The starting design is a 93-residue minibinder set against an EthD family reductase from Nitriliruptoria. Its second and third strands cover a target helix and the neighboring strand, while its second helix lies along that same target helix.

Target sequence: MQSERPPDEAAPEGDVMARFVALYPKPDDVEAFDEYYRTTHLPIAKSWPGMTAYTVTRFSATPRGTEAPYYLMAVAEWQTDEEMAAALRSDAGVASARDAKMMASQFGVTPTMMLGDVF

Starting binder sequence: SVYLSEEARRILSEIGFLVEPDGTFILVFPNGLEFEFTLRDTREFVEDYIEQKEEQPDSNRPEVRERIRELRELLAELRRAEAEEERRRRLRQ

Co-folded model of the target and the binder:
């Protein structure tokens, strides 16, 4: 029952599916944001090398019917952490980051980005 | 190393960039996620950023015009730094 000590509780390495997640707050002009995201940001993000899946979800509400804390979530997947790290460092990764800053300037929203794996 | 004025560093910081002692540019996002940019990547970003602001409907407001002016001053410094880096690279070859 002592498996929860911090330093050595990391999951085993191997063929763990790696994930990059970006969460965008709701922009004031959702129509303009959606159009820009679809026509400009998505093509850049889909060019990440080695990516095995890319999924985008728009949120409408919480289960209680209140406003969702985020408007849009993007999830990208790779077979390994090393492939994800390489993609984030690639020209496509840099282009995605610069475009996220362009969106922040134009639409007032900045994504919260997280790295993870499939549990 | 890359020389940039204090004003240029302030403007970079306001748009999310840190400049490390070795001349690397780091674009920082709210949760601490960082992306490494070269001097060239950063200069190209600032060019595109200025163009975007010039095309926005509010581009004629005085505060936006002043921001664009600041960004153009930054761009001039980045271009000078890039030219210096290229000159040094050639001398080492």
């Amino acid at each position: 029952m002592q498996s929860e000590r911090p330093p050595d509780e990391a999951a085993p390495e191997g063929d763990v599916m790696a994930r990059f997640v970006a969460l965008y707050p709701k922009p004031d002009d959702v129509e303009a944001f959606d159009e820009y995201y679809r026509t400009t940001h998505l093509p850049i993000a889909k060019s990440w090398p080695g990516m095995t899946a890319y999924t985008v979800t728009r949120f409408s509400a919480t289960p209680r019917g209140t406003e969702a804390p985020y408007y849009l979530m993007a999830v990208a997947e790779w077979q390994t952490d090393e492939e994800m790290a390489a993609a984030l460092r690639s020209d496509a990764g840099v282009a995605s980051a610069r475009d996220a800053k362009m969106m922040a300037s134009q639409f007032g929203v900045t994504p919260t980005m997280m790295l993870g794996d499939v549990f | 190393s890359v020389y940039l004025s204090e004003e240029a560093r302030r403007i970079l910081s306001e748009i999310g960039f840190l400049v490390e002692p070795d001349g690397t540019f780091i674009l920082v996002f709210p949760n601490g996620l960082e992306f490494e940019f070269t001097l060239r990547d950063t200069r190209e970003f600032v060019e595109d950023y200025i163009e975007q602001k010039e095309e926005q409907p509010d581009s004629n407001r005085p505060e936006v015009r002043e921001r664009i002016r600041e960004l153009r001053e930054l761009l001039a410094e980045l271009r000078r730094a890039e030219a210096e880096e290229e000159r040094r690279r050639r001398l080492r070859q």

Binder L27, F29, F35 and F37 cluster around target A97, and binder F29, L33 and F35 reach target M113. Along the binder's second helix, E44 and D48 form salt bridges with target R98, while F45, Y49 and Q52 meet target M102.

All structures and binding effects here are model predictions, and experiments might show otherwise. Every mutation is made in the binder, and each round is compared with the running best, initially the starting design.

Round 1. What happens when Y49->W and Q52->F are made together?

Prediction: The pair is expected to reduce affinity sharply, and is discarded. Binder Y49 rested against target M102 and S105, while Q52 hydrogen-bonded to S105, Q106 and the M102 backbone. The variant has no reliable placement. Two enlarged side chains may crowd this patch, but their effects cannot be separated.

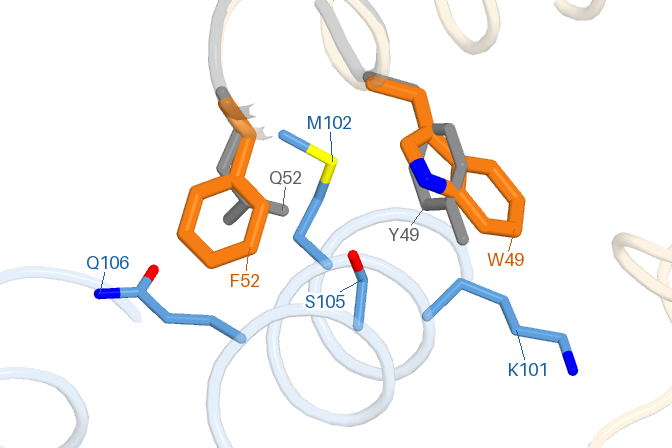
Q52->F and Y49->W on the earlier pose near target M102, S105 and Q106, with old side chains gray, new ones orange and target residues blue. Each close-up shows one of several predicted models, with close polar atoms joined by dashes; the text goes by what most predictions agree on, which may be fewer bonds.

Round 2. How does the binder respond to L27->N, F35->Y, D41->S and K53->E?

Prediction: This set is expected to reduce affinity greatly, and is dropped. Binder L27 and F35 covered target A97, D41 touched target V94, and K53 grazed target S105. No dependable pose emerges. Adding polar groups around A97 is one plausible cause.

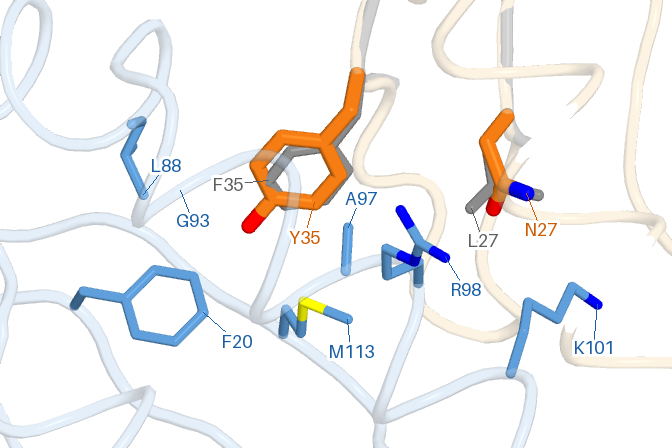
F35->Y and L27->N on the earlier pose near target A97, K101 and M113.

Round 3. What does Y49->E do alone?

Prediction: It is expected to reduce affinity steeply, so the starting design stays. The tyrosine's packing on target M102 and S105 gives way to an uncertain pose. In these surroundings, glutamate may be unable to replace the ring.

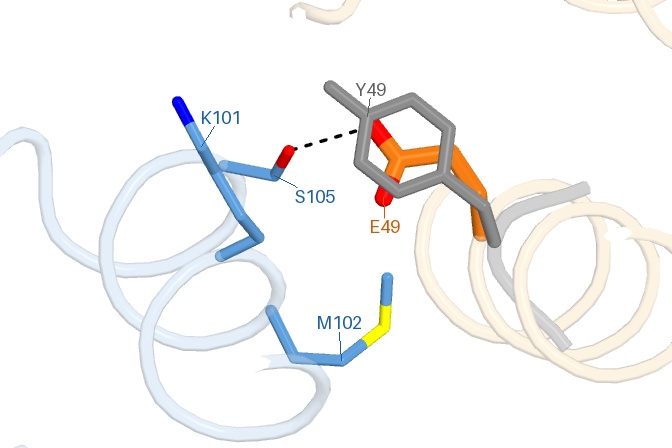
Y49->E beside target K101, M102 and S105.

Round 4. What follows from combining I26->L, L33->V, F45->L and Y49->E?

Prediction: Together they are expected to enhance affinity, and all four enter the running best. Binder E49 now hydrogen-bonds to target S105, as binder Q52 loses its own bond to that side chain. On the same helix, L45 keeps target R98 and K101 but leaves M102, which binder D48 picks up. In the strands, V33 keeps target M113 but loses F20, and position 26 has no lasting contact either way. Given round 3, glutamate at 49 appears to depend on its neighbors.

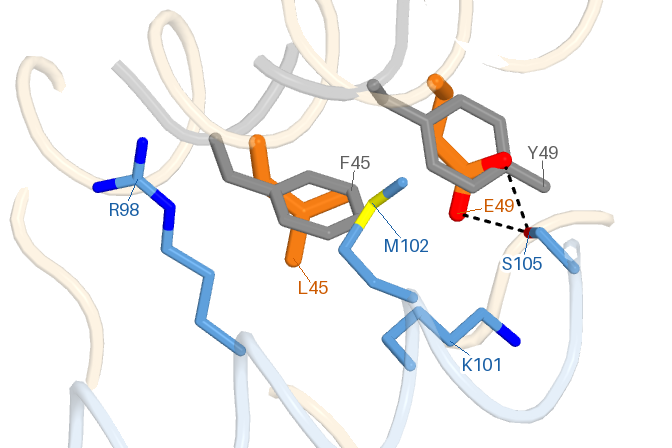
F45->L and Y49->E beside target R98, K101, M102 and S105.

Round 5. Where do E36->R, F37->K, D48->N and E49->D lead?

Prediction: The combination is expected to reduce affinity severely, and is set aside. Binder E36 only brushed target V94, but F37 covered target V94, A97 and R98, D48 paired with R98, and E49 bonded to S105. The model cannot place the variant with confidence. Added positive charge may be unwelcome near target R98.

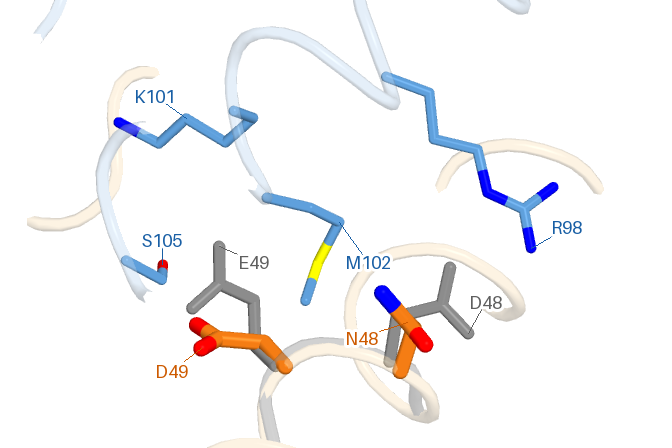
D48->N and E49->D on the earlier pose near target R98, M102 and S105.

Round 6. How do I15->L and Q52->F fare as a pair?

Prediction: They are expected to enhance affinity, and both are kept. Binder residue 15, in the first helix, retains its backbone hydrogen bond to target K101. F52 gives up a hydrogen bond to the target S105 backbone and lies across M102, S105 and Q106, while binder L27 and D48 lose contact with target A97 and M102, respectively. The ring may suit methionine's nonpolar side chain. Round 1 also included it, but with different neighbors, among them W49.

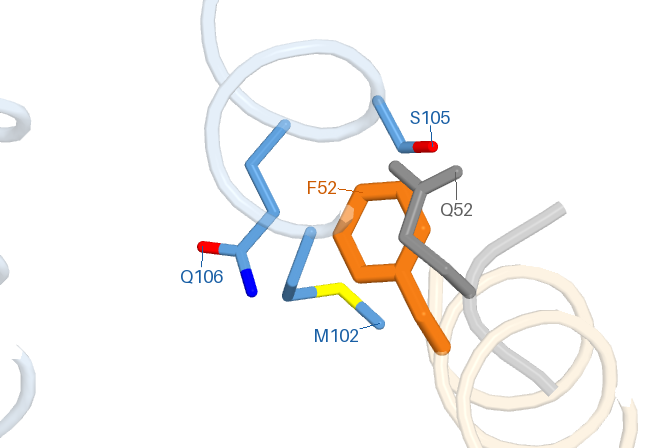
Q52->F beside target M102, S105 and Q106.

Round 7. What is the effect of D48->N by itself?

Prediction: It is expected to reduce affinity, so D48 stays. The salt bridge with target R98 fades to faint contact with R98 and M102, although binder L27 regains target A97. Asparagine is similar in size but neutral, suggesting that the charge matters.

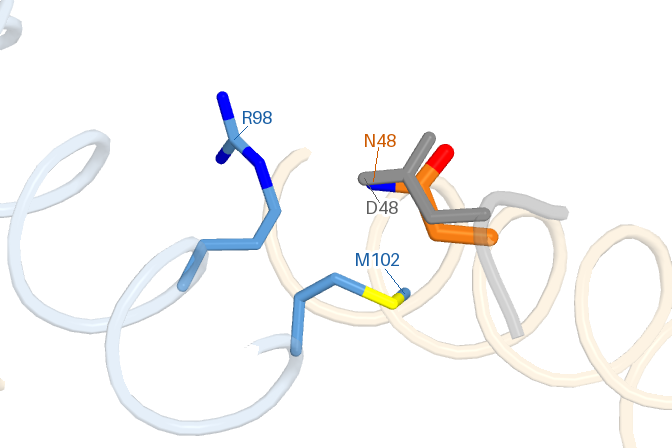
D48->N beside target R98 and M102.

Round 8. What comes of D41->Q?

Prediction: Glutamine is expected to enhance affinity, and joins the running best. This residue of the binder's second helix touches target V94 before and after, and binder L27 returns to target A97. A longer, neutral side chain may sit more comfortably beside valine and the acidic target D91, though the contacts do not settle this.

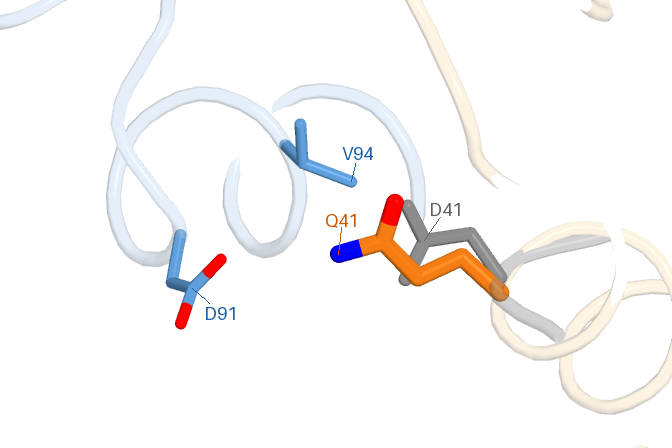
D41->Q beside target D91 and V94.

Round 9. What if F35->K accompanies F52->A?

Prediction: These mutations are expected to reduce affinity drastically, and neither is kept. Binder F35 covered target G93, A97 and M113, and F52 covered target M102, S105 and Q106. With both rings gone the pose is unresolved, perhaps because two separate patches lose their packing.

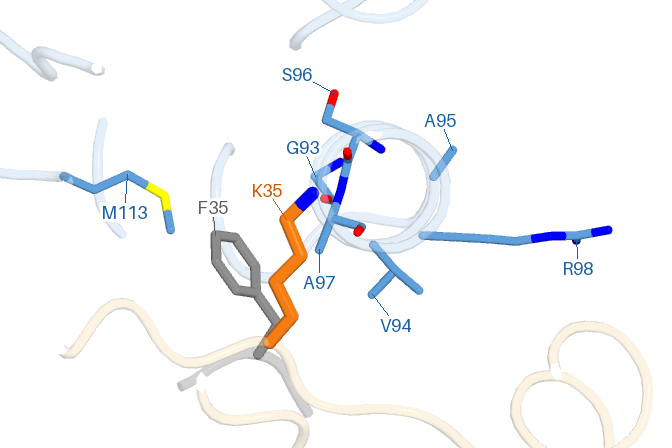
F35->K on the earlier pose near target G93, A97 and M113.

Round 10. How does N31->G play out in the loop between the binder's second and third strands?

Prediction: The mutation is expected to enhance affinity, and is carried forward. Residue 31 only skims target T112 and M113, adding M114 as glycine. Its neighbors change more: binder P30 gains packing on target T112 and a backbone-to-backbone hydrogen bond with M113, and binder V33 reaches target M114, while binder F29 leaves target T110. Glycine's flexibility probably lets the loop settle against the target strand.

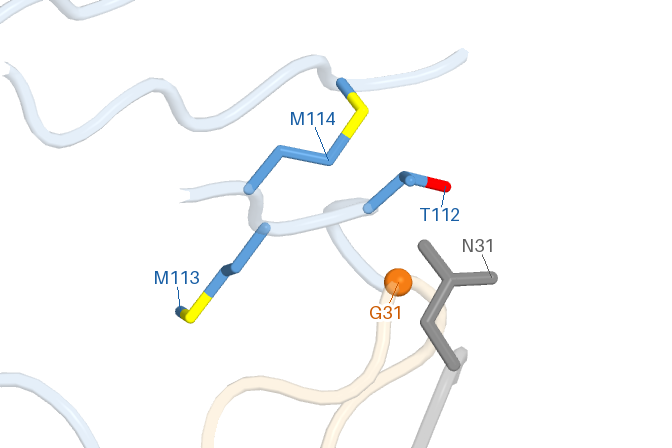
N31->G beside target T112, M113 and M114.

Round 11. What results from L27->K, Q41->I, E44->Q and F52->M?

Prediction: The four are expected to reduce affinity markedly, leaving the running best unchanged. Binder L27 lay on target A97 and K101, Q41 on V94 and F52 around M102, while E44 paired with target R98. No trustworthy pose remains. Lysine near target K101 and the missing acid at 44 are both possible causes.

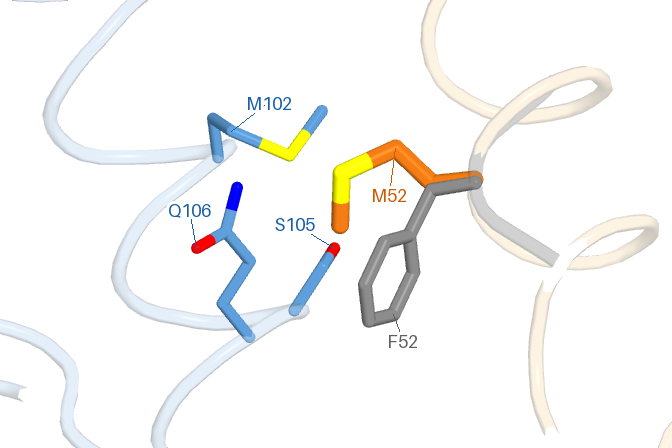
F52->M on the earlier pose near target M102, S105 and Q106.

Round 12. What does F35->S do in the binder's third strand?

Prediction: Serine is expected to reduce affinity heavily, so F35 remains. The ring packed against target L88, G93, A97 and M113, whereas serine only grazes L88, G93, V94 and A97. Binder F29 also loses target K101. The small target glycine and alanine seem to leave a hollow that needs a large nonpolar group.

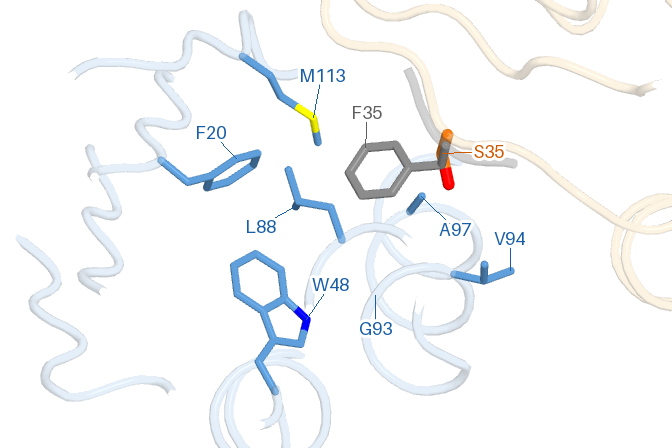
F35->S beside target L88, G93, A97 and M113.

Round 13. How does L45->F, restoring the starting residue, compare?

Prediction: The reversal is expected to reduce affinity, and L45 is retained. Both side chains rest on target R98 and K101, but binder L15 loses its backbone hydrogen bond to K101. The bulkier ring may displace that lysine.

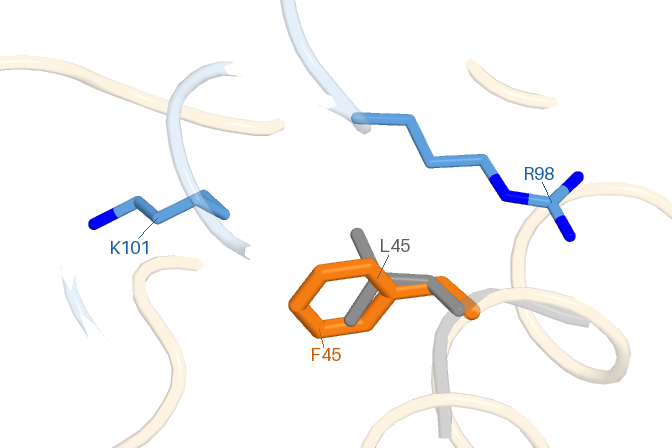
L45->F beside target R98 and K101.

Round 14. What happens with P30->Y in the binder's loop?

Prediction: Affinity is expected to stay about the same, and P30 is kept. Tyrosine preserves the packing on target T112 and the backbone bond with M113. Contact with target T110 passes to binder F29, and binder Q41 gains a hydrogen bond to target D91. A bond between backbones plausibly tolerates either side chain.

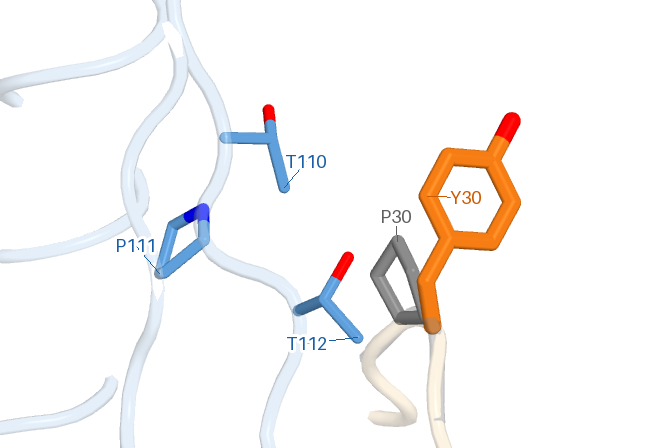
P30->Y beside target T110, P111 and T112.

Round 15. What does undoing an earlier mutation with L15->I bring?

Prediction: Little change in affinity is expected, so L15 stays. The backbone bond to target K101 persists, and binder F29 picks up target T110. This suggests that Q52->F supplied most of the predicted gain in round 6.

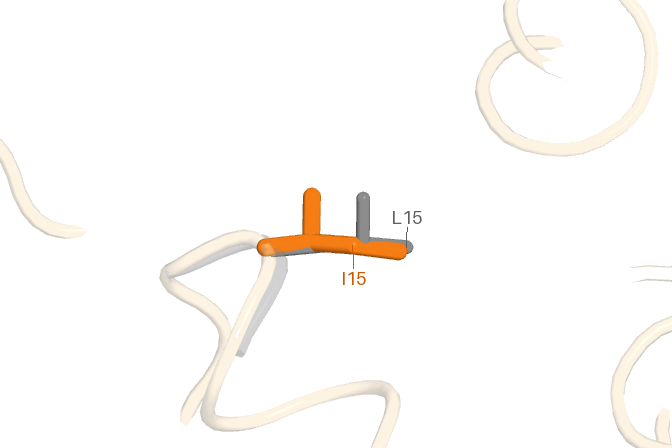
L15->I, with no target residue near enough to be drawn.

Round 16. What is the outcome of F37->E?

Prediction: Glutamate is expected to reduce affinity sharply, and is not adopted. The ring in the binder's third strand covered target V94, A97 and R98, and without it the pose is undetermined. Even with arginine nearby, a charge seems a poor substitute for nonpolar packing.

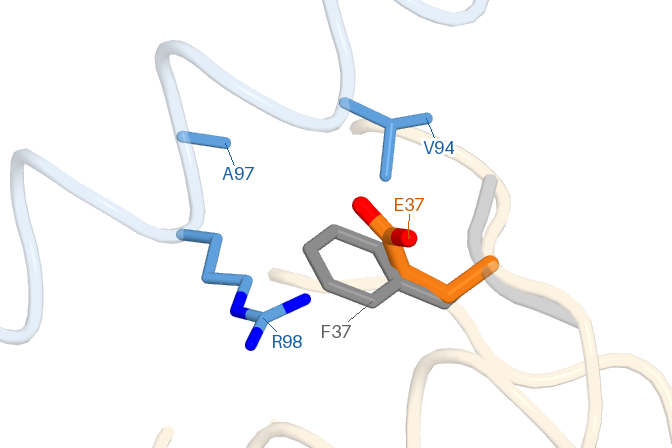
F37->E on the earlier pose near target V94, A97 and R98.

The overall best is the design from round 10, carrying I15->L, I26->L, N31->G, L33->V, D41->Q, F45->L, Y49->E and Q52->F. Its interface is confidently modelled, and its predicted affinity is far above the starting design's.

Final binder sequence: SVYLSEEARRILSELGFLVEPDGTFLLVFPGGVEFEFTLRQTRELVEDEIEFKEEQPDSNRPEVRERIRELRELLAELRRAEAEEERRRRLRQ

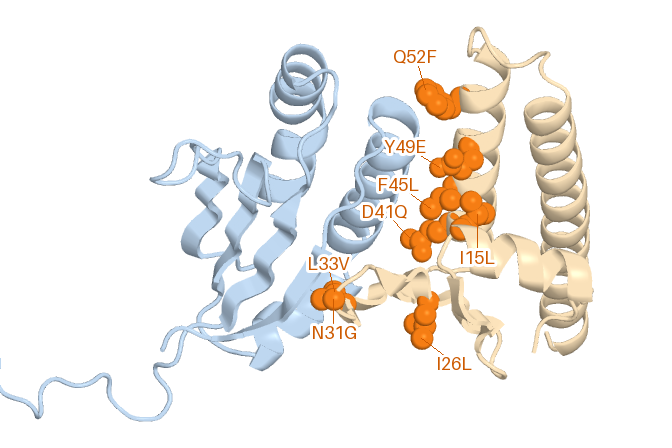
The final complex, with the target pale blue, the binder pale orange and side chains that differ from the start as orange spheres.

The predictions favor a nonpolar core of binder L27, F29, F35 and F37 around target A97, extending to V94 and M113. Single mutations support the rings at 35 and 37 most directly. Along the binder's second helix, they favor neutral glutamine at 41, leucine over phenylalanine at 45, and phenylalanine at 52 over target M102. Acids at binder 44 and 48 pair with target R98, though only 48 is tested alone. In the loop, glycine at 31 appears to help the backbone meet target M113, while binder positions 15 and 30 tolerate the alternatives tried.

The predictions argue against small or charged replacements for the core rings, and against neutralizing binder D48. They also caution against moving a residue between designs without its neighbors, since binder E49 is favored only as part of a combination.